# A minibinder against a PIN domain protein

The target is a PIN domain-containing protein from Candidatus Woesebacteria, possibly a single domain of it: MSLPKYSFDTHALVWYFKNSETLSKEARLILDDAFLGNSVAFVSSIVLFEAFHISLKEKDFVFSEFIGFLSHAEFVVISLNEEILKIGYELPKNINIHDRIIISTAILTGSKLVTKDKILRSTFPLETIW

The starting design is an 82-residue minibinder: MLIKWRIDYGVEKIREILEANKHPKAEAERQDIAKRLDETDKKSDEEEAKGATKEVFYKILPQIKELVRRANALAEFVAANN

Folding the sequences together gives this model.
Amino acid sequence: MSLPKYSFDTHALVWYFKNSETLSKEARLILDDAFLGNSVAFVSSIVLFEAFHISLKEKDFVFSEFIGFLSHAEFVVISLNEEILKIGYELPKNINIHDRIIISTAILTGSKLVTKDKILRSTFPLETIW
Amino acid sequence: MLIKWRIDYGVEKIREILEANKHPKAEAERQDIAKRLDETDKKSDEEEAKGATKEVFYKILPQIKELVRRANALAEFVAANN
């Protein structure tokens, strides 16, 4: 029996890290399971880039602690690559460049994307949870 | 403390897996997982009562993750032998 596979957008991970009330109950349960290794968690490198950018703007968000947090959970970082870009090229025109990479990573890994974003949640054939 | 809450969630998850997965040929493993889980849960609670920092709980976390792995392997064995 294989473990369920999830990927996450930047806000979901940052809200989980901060224990924000904005994170839904279902997203929190999924992230709790992933943190303990009871599911497979993928994180696109573009999400790490976005979190890095947040850390440069917000003194209360420490990037090294965020990276350590993901490492303790053994989240699998998926680097941007040609295969992801080939998938992303075929996505609808209304999807911005960062979201395109996040969606493509979810498709490549066969994972469900944990996201609050309504545009991402309406993007077929992407499976999403919130 | 967030990490302690996450450890407690893991403890309950493992107990659920153990309760749902019983097989005569795997009972020794199931009982060993339960014993080590109880020991780890007790240590975690004792450290919380002492006001331990999050770093202590991050050192406990690998023990919980190993027990999750063992519980999932047990569940896989039970499913394959029914």

The design lays its first and third helices on the target. There, helices present the hydrophobic Y16, F35, L36 and F69, along with H72 and the acidic D32 and D33, while loops supply the polar N19, N38 and E74. Every structure and outcome described here is computed, not measured. Each trial makes one substitution in the working design, the best so far, and is compared with it.

## R to F at position 6

In the first helix, the binder's R6 hydrogen-bonds to the target's Y16, including its backbone, and lies against Y16, F35 and F69. The variant scores far below the working design and is dropped. No reliable binding arrangement is predicted, so any explanation is tentative: a rigid ring may not fit where a flexible chain did.

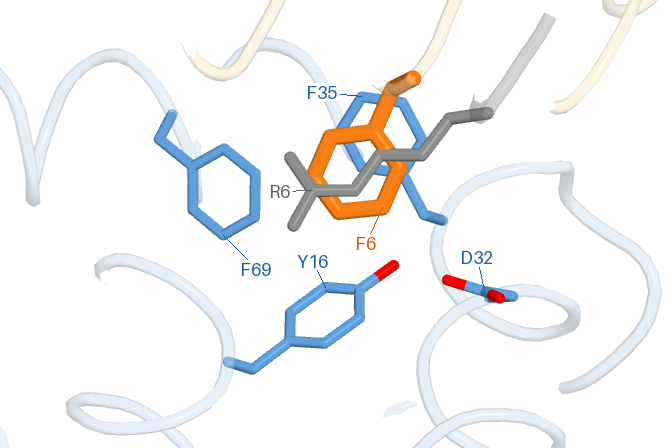
R to F at position 6 beside Y16, D32, F35 and F69, with the old side chain gray, the new one orange and target residues blue. These views use one predicted model apiece and draw its polar contacts as dashes; the text goes by what most predictions agree on, which may be fewer bonds.

## W to R at position 5

The binder's W5, in the first helix, only grazes the target's N19. Arginine scores above it and enters the working design. R5 hydrogen-bonds to N19, although it sits near the target's like-charged R28. Elsewhere, the binder's K13 gains a salt bridge with the target's D33, and its K65 a hydrogen bond to the F35 backbone. This polar edge probably has more use for a long, charged chain than for a bulky ring.

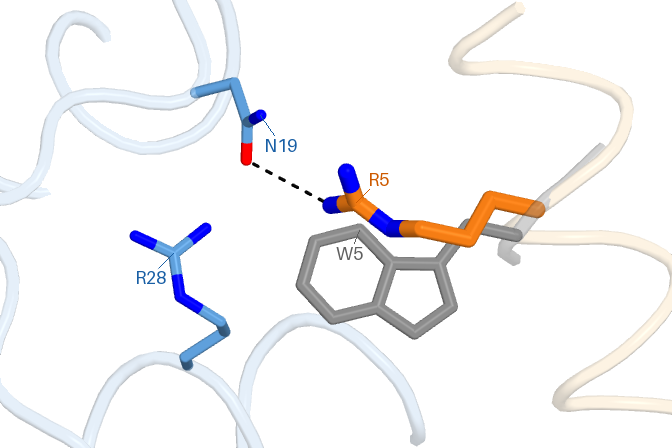
W to R at position 5, with the target's N19 and R28.

## L to I at position 61

From the third helix, the binder's L61 rests on the target's F35 and H72. The substitution scores below the working design, and leucine stays. I61 keeps F35 but misses H72, perhaps because isoleucine branches closer to the backbone and fills this space differently.

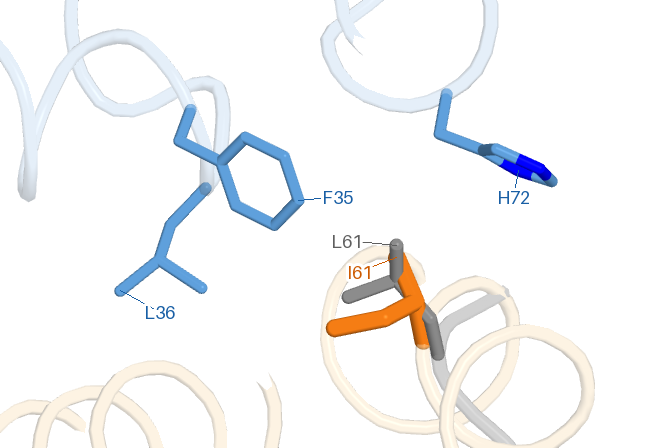
L to I at position 61, near the target's F35, L36 and H72.

## G to N at position 10

The binder's G10, in the first helix, just brushes the target's L36. With asparagine, the design scores far below the working design and is discarded. The prediction settles on no dependable complex. Plausibly the helix approaches L36 too closely to admit this polar side chain.

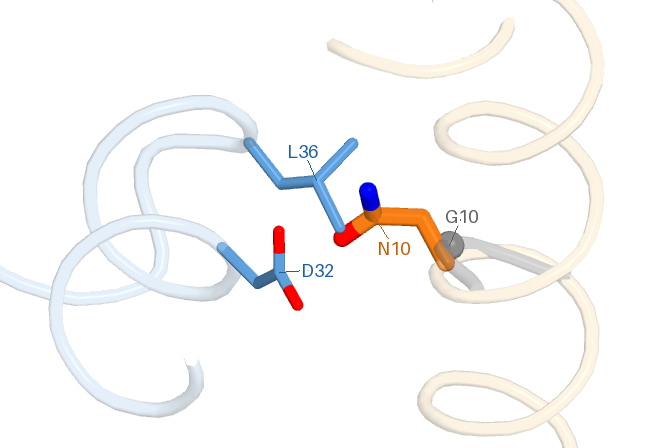
G to N at position 10, laid onto the earlier design's pose, with the target's D32 and L36.

## R to E at position 5

The binder's R5 hydrogen-bonds to the target's N19, close to the positive R28. Reversing the charge scores below the working design, so arginine remains. E5 keeps the N19 bond, which therefore cannot alone explain arginine's advantage. The target's acidic D32 is also in this region and may favor a positive neighbor.

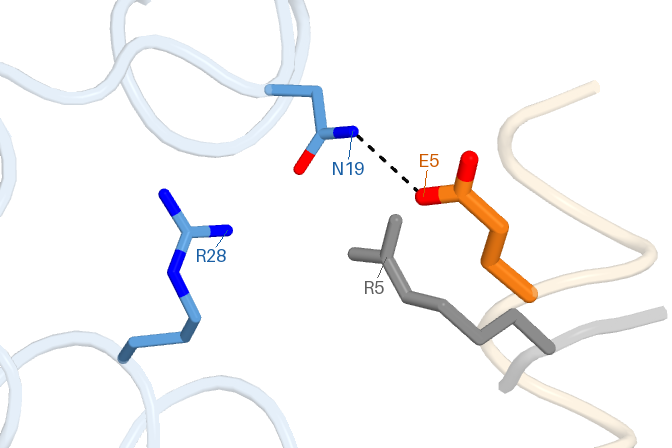
R to E at position 5, with the target's N19 and R28.

## R to I at position 6

The binder's R6 still hydrogen-bonds to the target's Y16 and presses against Y16 and F35. This variant scores above the working design and replaces it. I6 gives up the hydrogen bonds but nestles among Y16, F35, L36 and F69. The binder's L2 now reaches F17 and F69, and its I3 shifts from F35 to F69. Given the earlier result with phenylalanine, this hydrophobic patch appears to select for shape, favoring a compact aliphatic group over a ring.

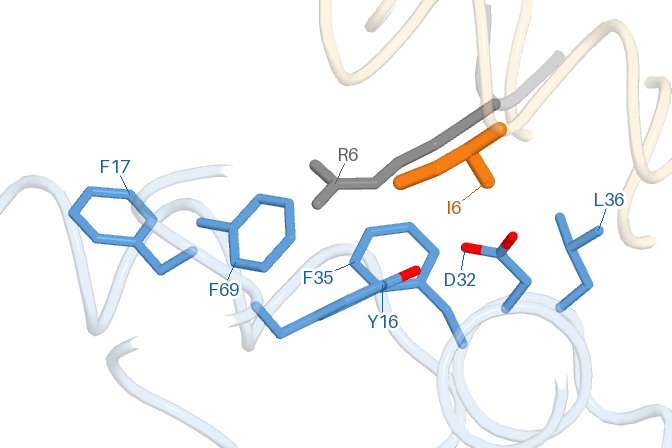
R to I at position 6, among the target's Y16, F17, D32, F35, L36 and F69.

## Y to S at position 58

In the third helix, the binder's Y58 leans on the target's H72. Serine scores far below tyrosine and is not kept. S58 scarcely reaches H72, and the binder's I3 and I6 both lose the target's F69. The large ring likely supports packing beyond its own contact.

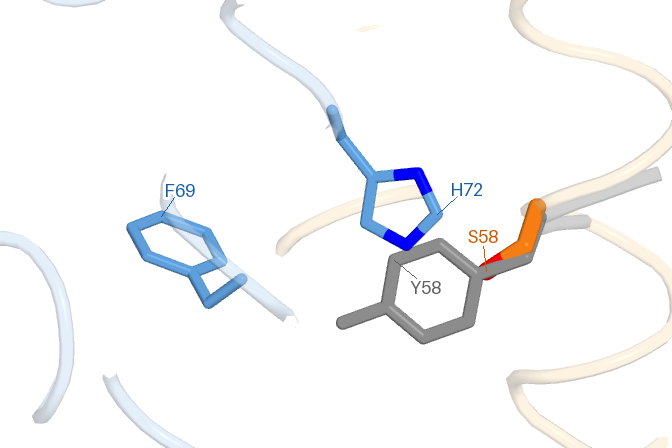
Y to S at position 58, with the target's F69 and H72.

## Y to K at position 9

The binder's Y9 extends from the first helix across the target's L29, D32, D33 and L36, and hydrogen-bonds to D33. The lysine variant scores below the working design and is set aside. Despite the acids nearby, K9 forms no salt bridge and only skims D32 and L36, while the binder's L61 loses F35 and H72. Opposite charge seems a poor substitute for a broad ring with a hydroxyl group.

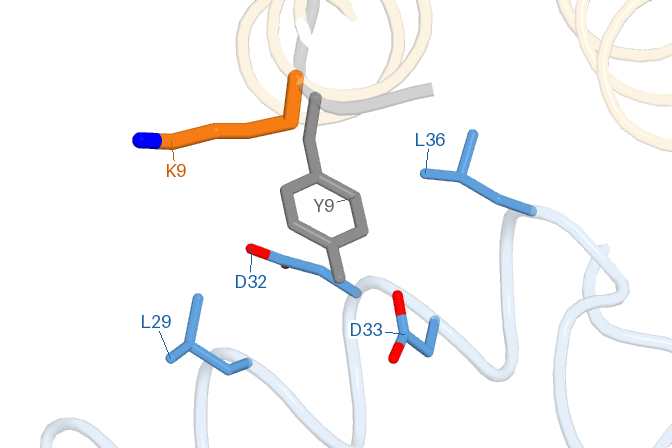
Y to K at position 9, with the target's L29, D32, D33 and L36.

## V to M at position 68

The binder's V68, in the third helix, contacts the target's L36 and N38. Methionine scores about level with it, and valine stays. M68 meets the same residues, so its extra length apparently adds little.

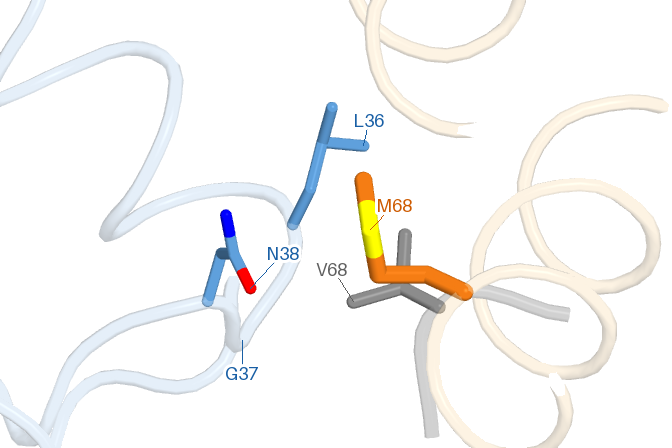
V to M at position 68, near the target's L36, G37 and N38.

## L to W at position 2

At the start of the first helix, the binder's L2 touches the target's F17, N19 and F69. The substitution scores below the working design and is not adopted. W2 hydrogen-bonds to the Y16 backbone and spreads over Y16, N19, F35 and F69. However, it loses F17, and the binder's I3 and I6 lose F69. The larger ring probably wins its contacts at its neighbors' expense.

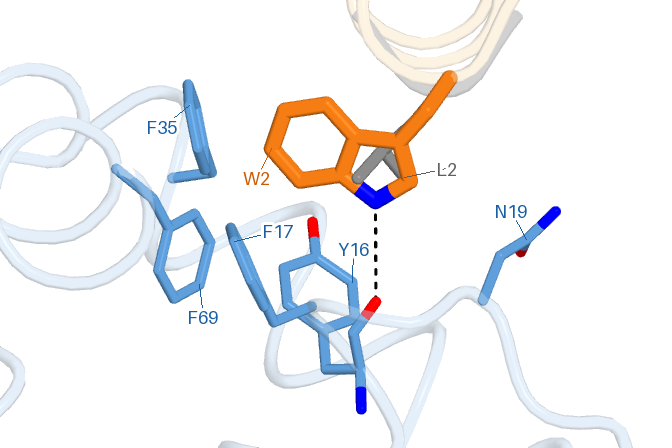
L to W at position 2, with the target's Y16, F17, N19, F35 and F69.

## N to R at position 72

Further along the third helix, the binder's N72 hydrogen-bonds to the target's N38. The variant scores above the working design, and arginine is carried forward. R72 lies along the target's L3 and N38 and hydrogen-bonds to the G37 backbone. Its reach to these loops may be what helps in this version of the binder.

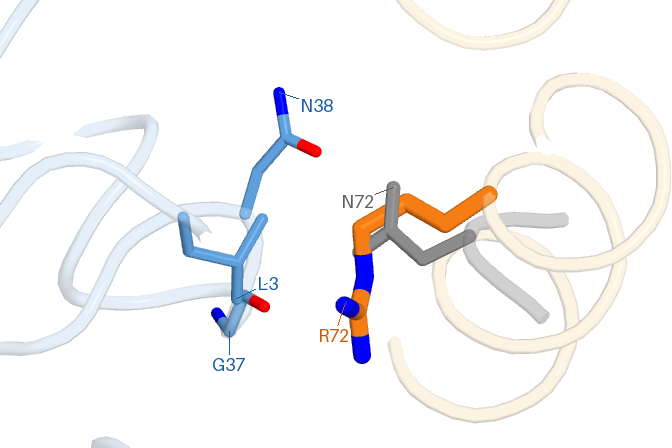
N to R at position 72, with the target's L3, G37 and N38.

## L to I at position 61, with I6 and R72 present

The binder's L61 now contacts only the target's F35. Here isoleucine scores above leucine and joins the working design. I61 also sits on F35, and the differences lie elsewhere. The binder's I64 gains the target's L36, and its K65 gains hydrogen bonds to the F35 and A73 backbones, although some packing at positions 6, 65 and 72 is lost. With no H72 contact left to forfeit, isoleucine may simply seat the helix better. The same substitution can change in value when its surroundings change.

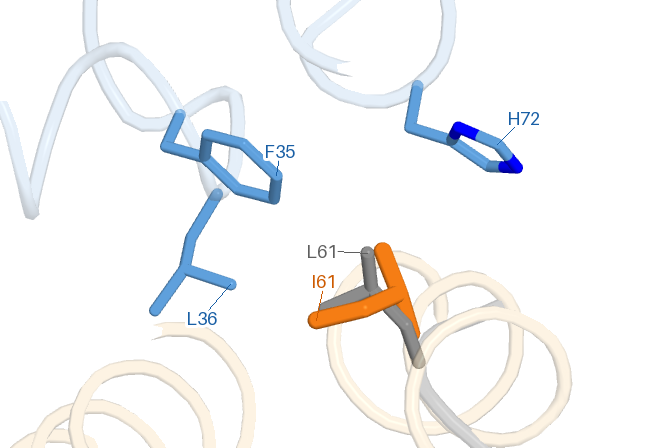
L to I at position 61, beside the target's F35, L36 and H72.

## I to Q at position 64

The binder's I64, in the third helix, touches the target's L36. The glutamine variant scores on a par with the working design, which keeps isoleucine. Q64 preserves the contact, suggesting that the carbon stem of a polar side chain suffices here.

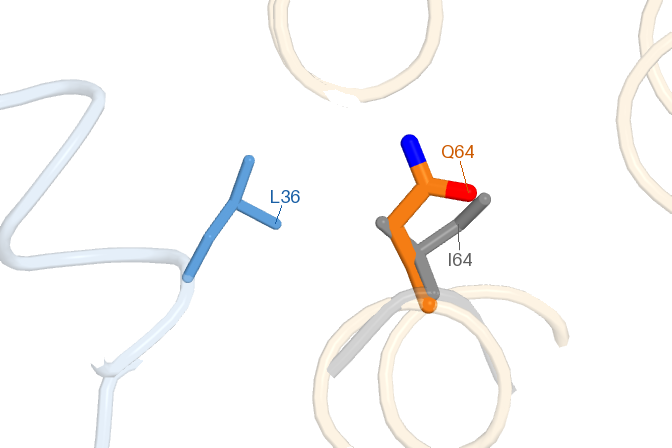
I to Q at position 64, with the target's L36.

## A to K at position 79

Near the end of the third helix, the binder's A79 has no lasting contact with the target. Lysine scores much the same and is not retained. K79 only brushes the target's M1, so the position is probably too peripheral to matter much.

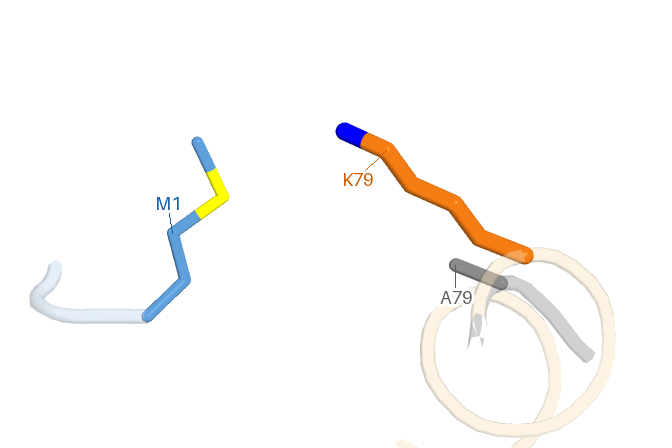
A to K at position 79, with the target's M1.

## I to E at position 3

In the first helix, the binder's I3 rests against the target's F69. Glutamate scores below isoleucine and is rejected. E3 finds no steady partner, and the binder's I6 and Y58 also lose F69. A carboxylate is likely ill suited to this aromatic surface and loosens the packing around it.

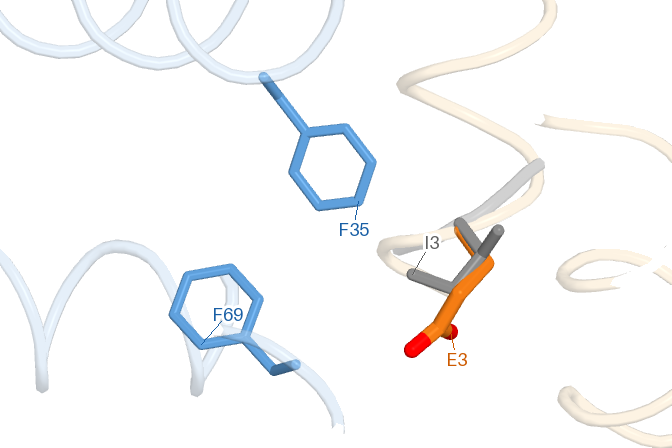
I to E at position 3, near the target's F35 and F69.

## R to N at position 72

The binder's R72 touches the target's L3 and hydrogen-bonds to N38 and the G37 backbone. The reversion scores about even with the working design, and arginine stays. N72 keeps only the N38 bond. Arginine's earlier advantage is not evident with I61 present, and the contacts do not explain why.

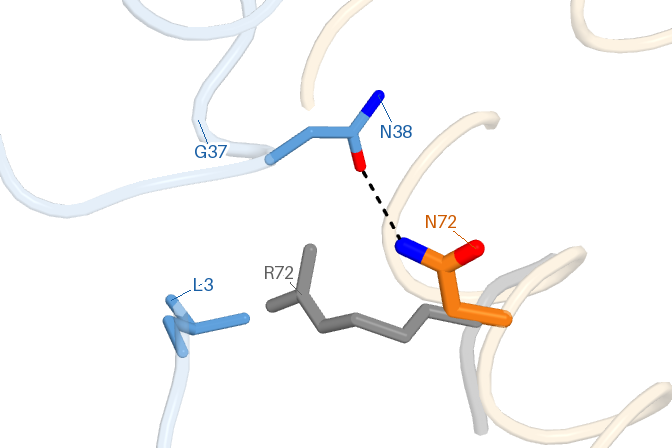
R to N at position 72, with the target's L3, G37 and N38.

## K to A at position 65

From the third helix, the binder's K65 crosses the target's L36, hydrogen-bonds to the backbones of F35, H72 and A73, and forms a salt bridge with E74. Alanine scores below lysine, which is retained. A65 loses these polar interactions and hardly meets L36, and the binder's Y9 also loses L36. Lysine probably fits because its long stem delivers a positive charge to backbone carbonyls and an acid together.

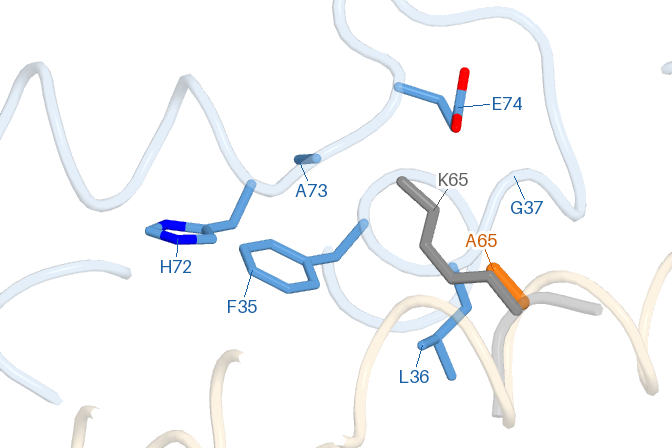
K to A at position 65, with the target's F35, L36, G37, H72, A73 and E74.

## V to I at position 68

The binder's V68 now contacts just the target's N38. The variant scores neither clearly above nor below the working design, so valine stays. I68 adds contact with L36 to no evident benefit. As with methionine, the position seems tolerant of extra bulk.

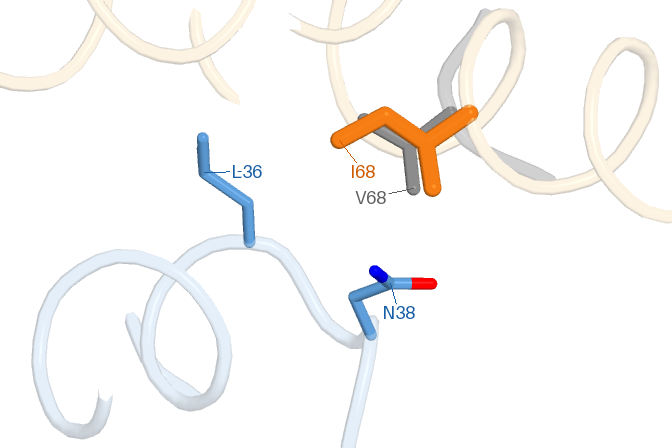
V to I at position 68, with the target's L36 and N38.

## K to Q at position 13

The binder's K13, in the first helix, forms a salt bridge with the target's D33. Glutamine scores roughly level with lysine and is not carried forward. Q13 makes no steady contact, suggesting that this bridge contributes little, as is common for ion pairs exposed to water.

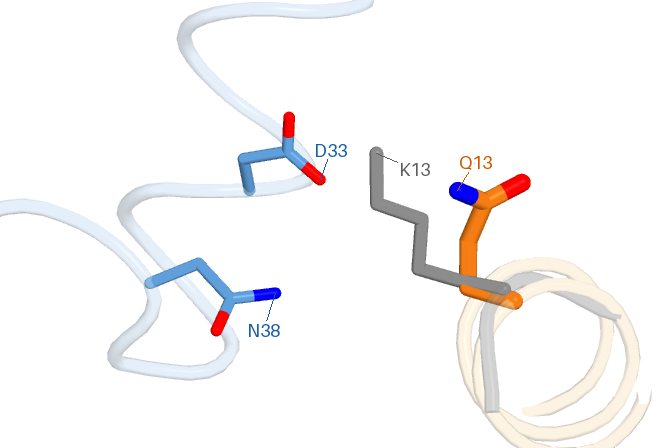
K to Q at position 13, with the target's D33 and N38.

## The resulting design

The best design overall carries W to R at position 5, R to I at position 6, L to I at position 61 and N to R at position 72: MLIKRIIDYGVEKIREILEANKHPKAEAERQDIAKRLDETDKKSDEEEAKGATKEVFYKIIPQIKELVRRARALAEFVAANN

It scores far above the starting design, and its interface is predicted with confidence. In this complex, the binder's R5 also forms a salt bridge with the target's D32, and its K54 pairs with the target's E65.

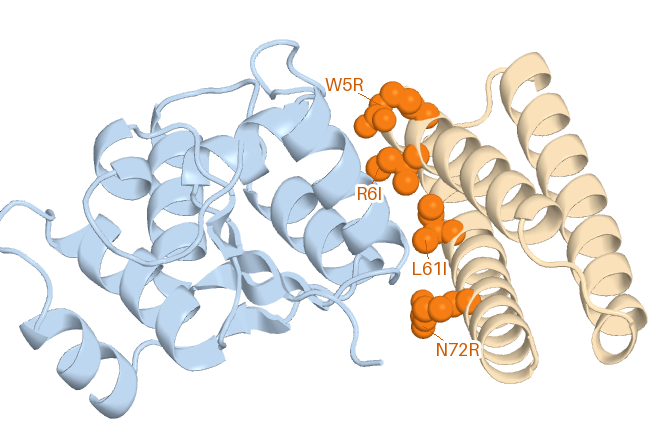
The whole final complex, with the target pale blue, the binder pale orange and the side chains that differ from the start as orange spheres.

## What this target wants from a binder

The predictions favor aliphatic side chains of moderate size over the target's F17, F35, L36 and F69: leucine at binder position 2 and isoleucine at 3 and 6. Position 61 favors leucine or isoleucine, depending on its surroundings. Around this core, they favor tyrosine at 9, against the target's D33 and L36, tyrosine at 58, against H72, and glycine at 10.

Positive charge is favored in particular places: arginine at binder position 5, near the target's N19 and D32, and lysine at 65, facing backbone carbonyls and E74. Position 72 needs less, since arginine and asparagine both reach the target's N38 and end up scoring alike. Positions 13, 64, 68 and 79 tolerate the substitutions tried.

The predictions disfavor aromatic rings at binder positions 2 and 6, glutamate at 3 and 5, lysine at 9, asparagine at 10, and short side chains at 58 and 65. Across the interface, a fit that preserves the neighbors' packing tends to count for more than extra contacts made by one residue.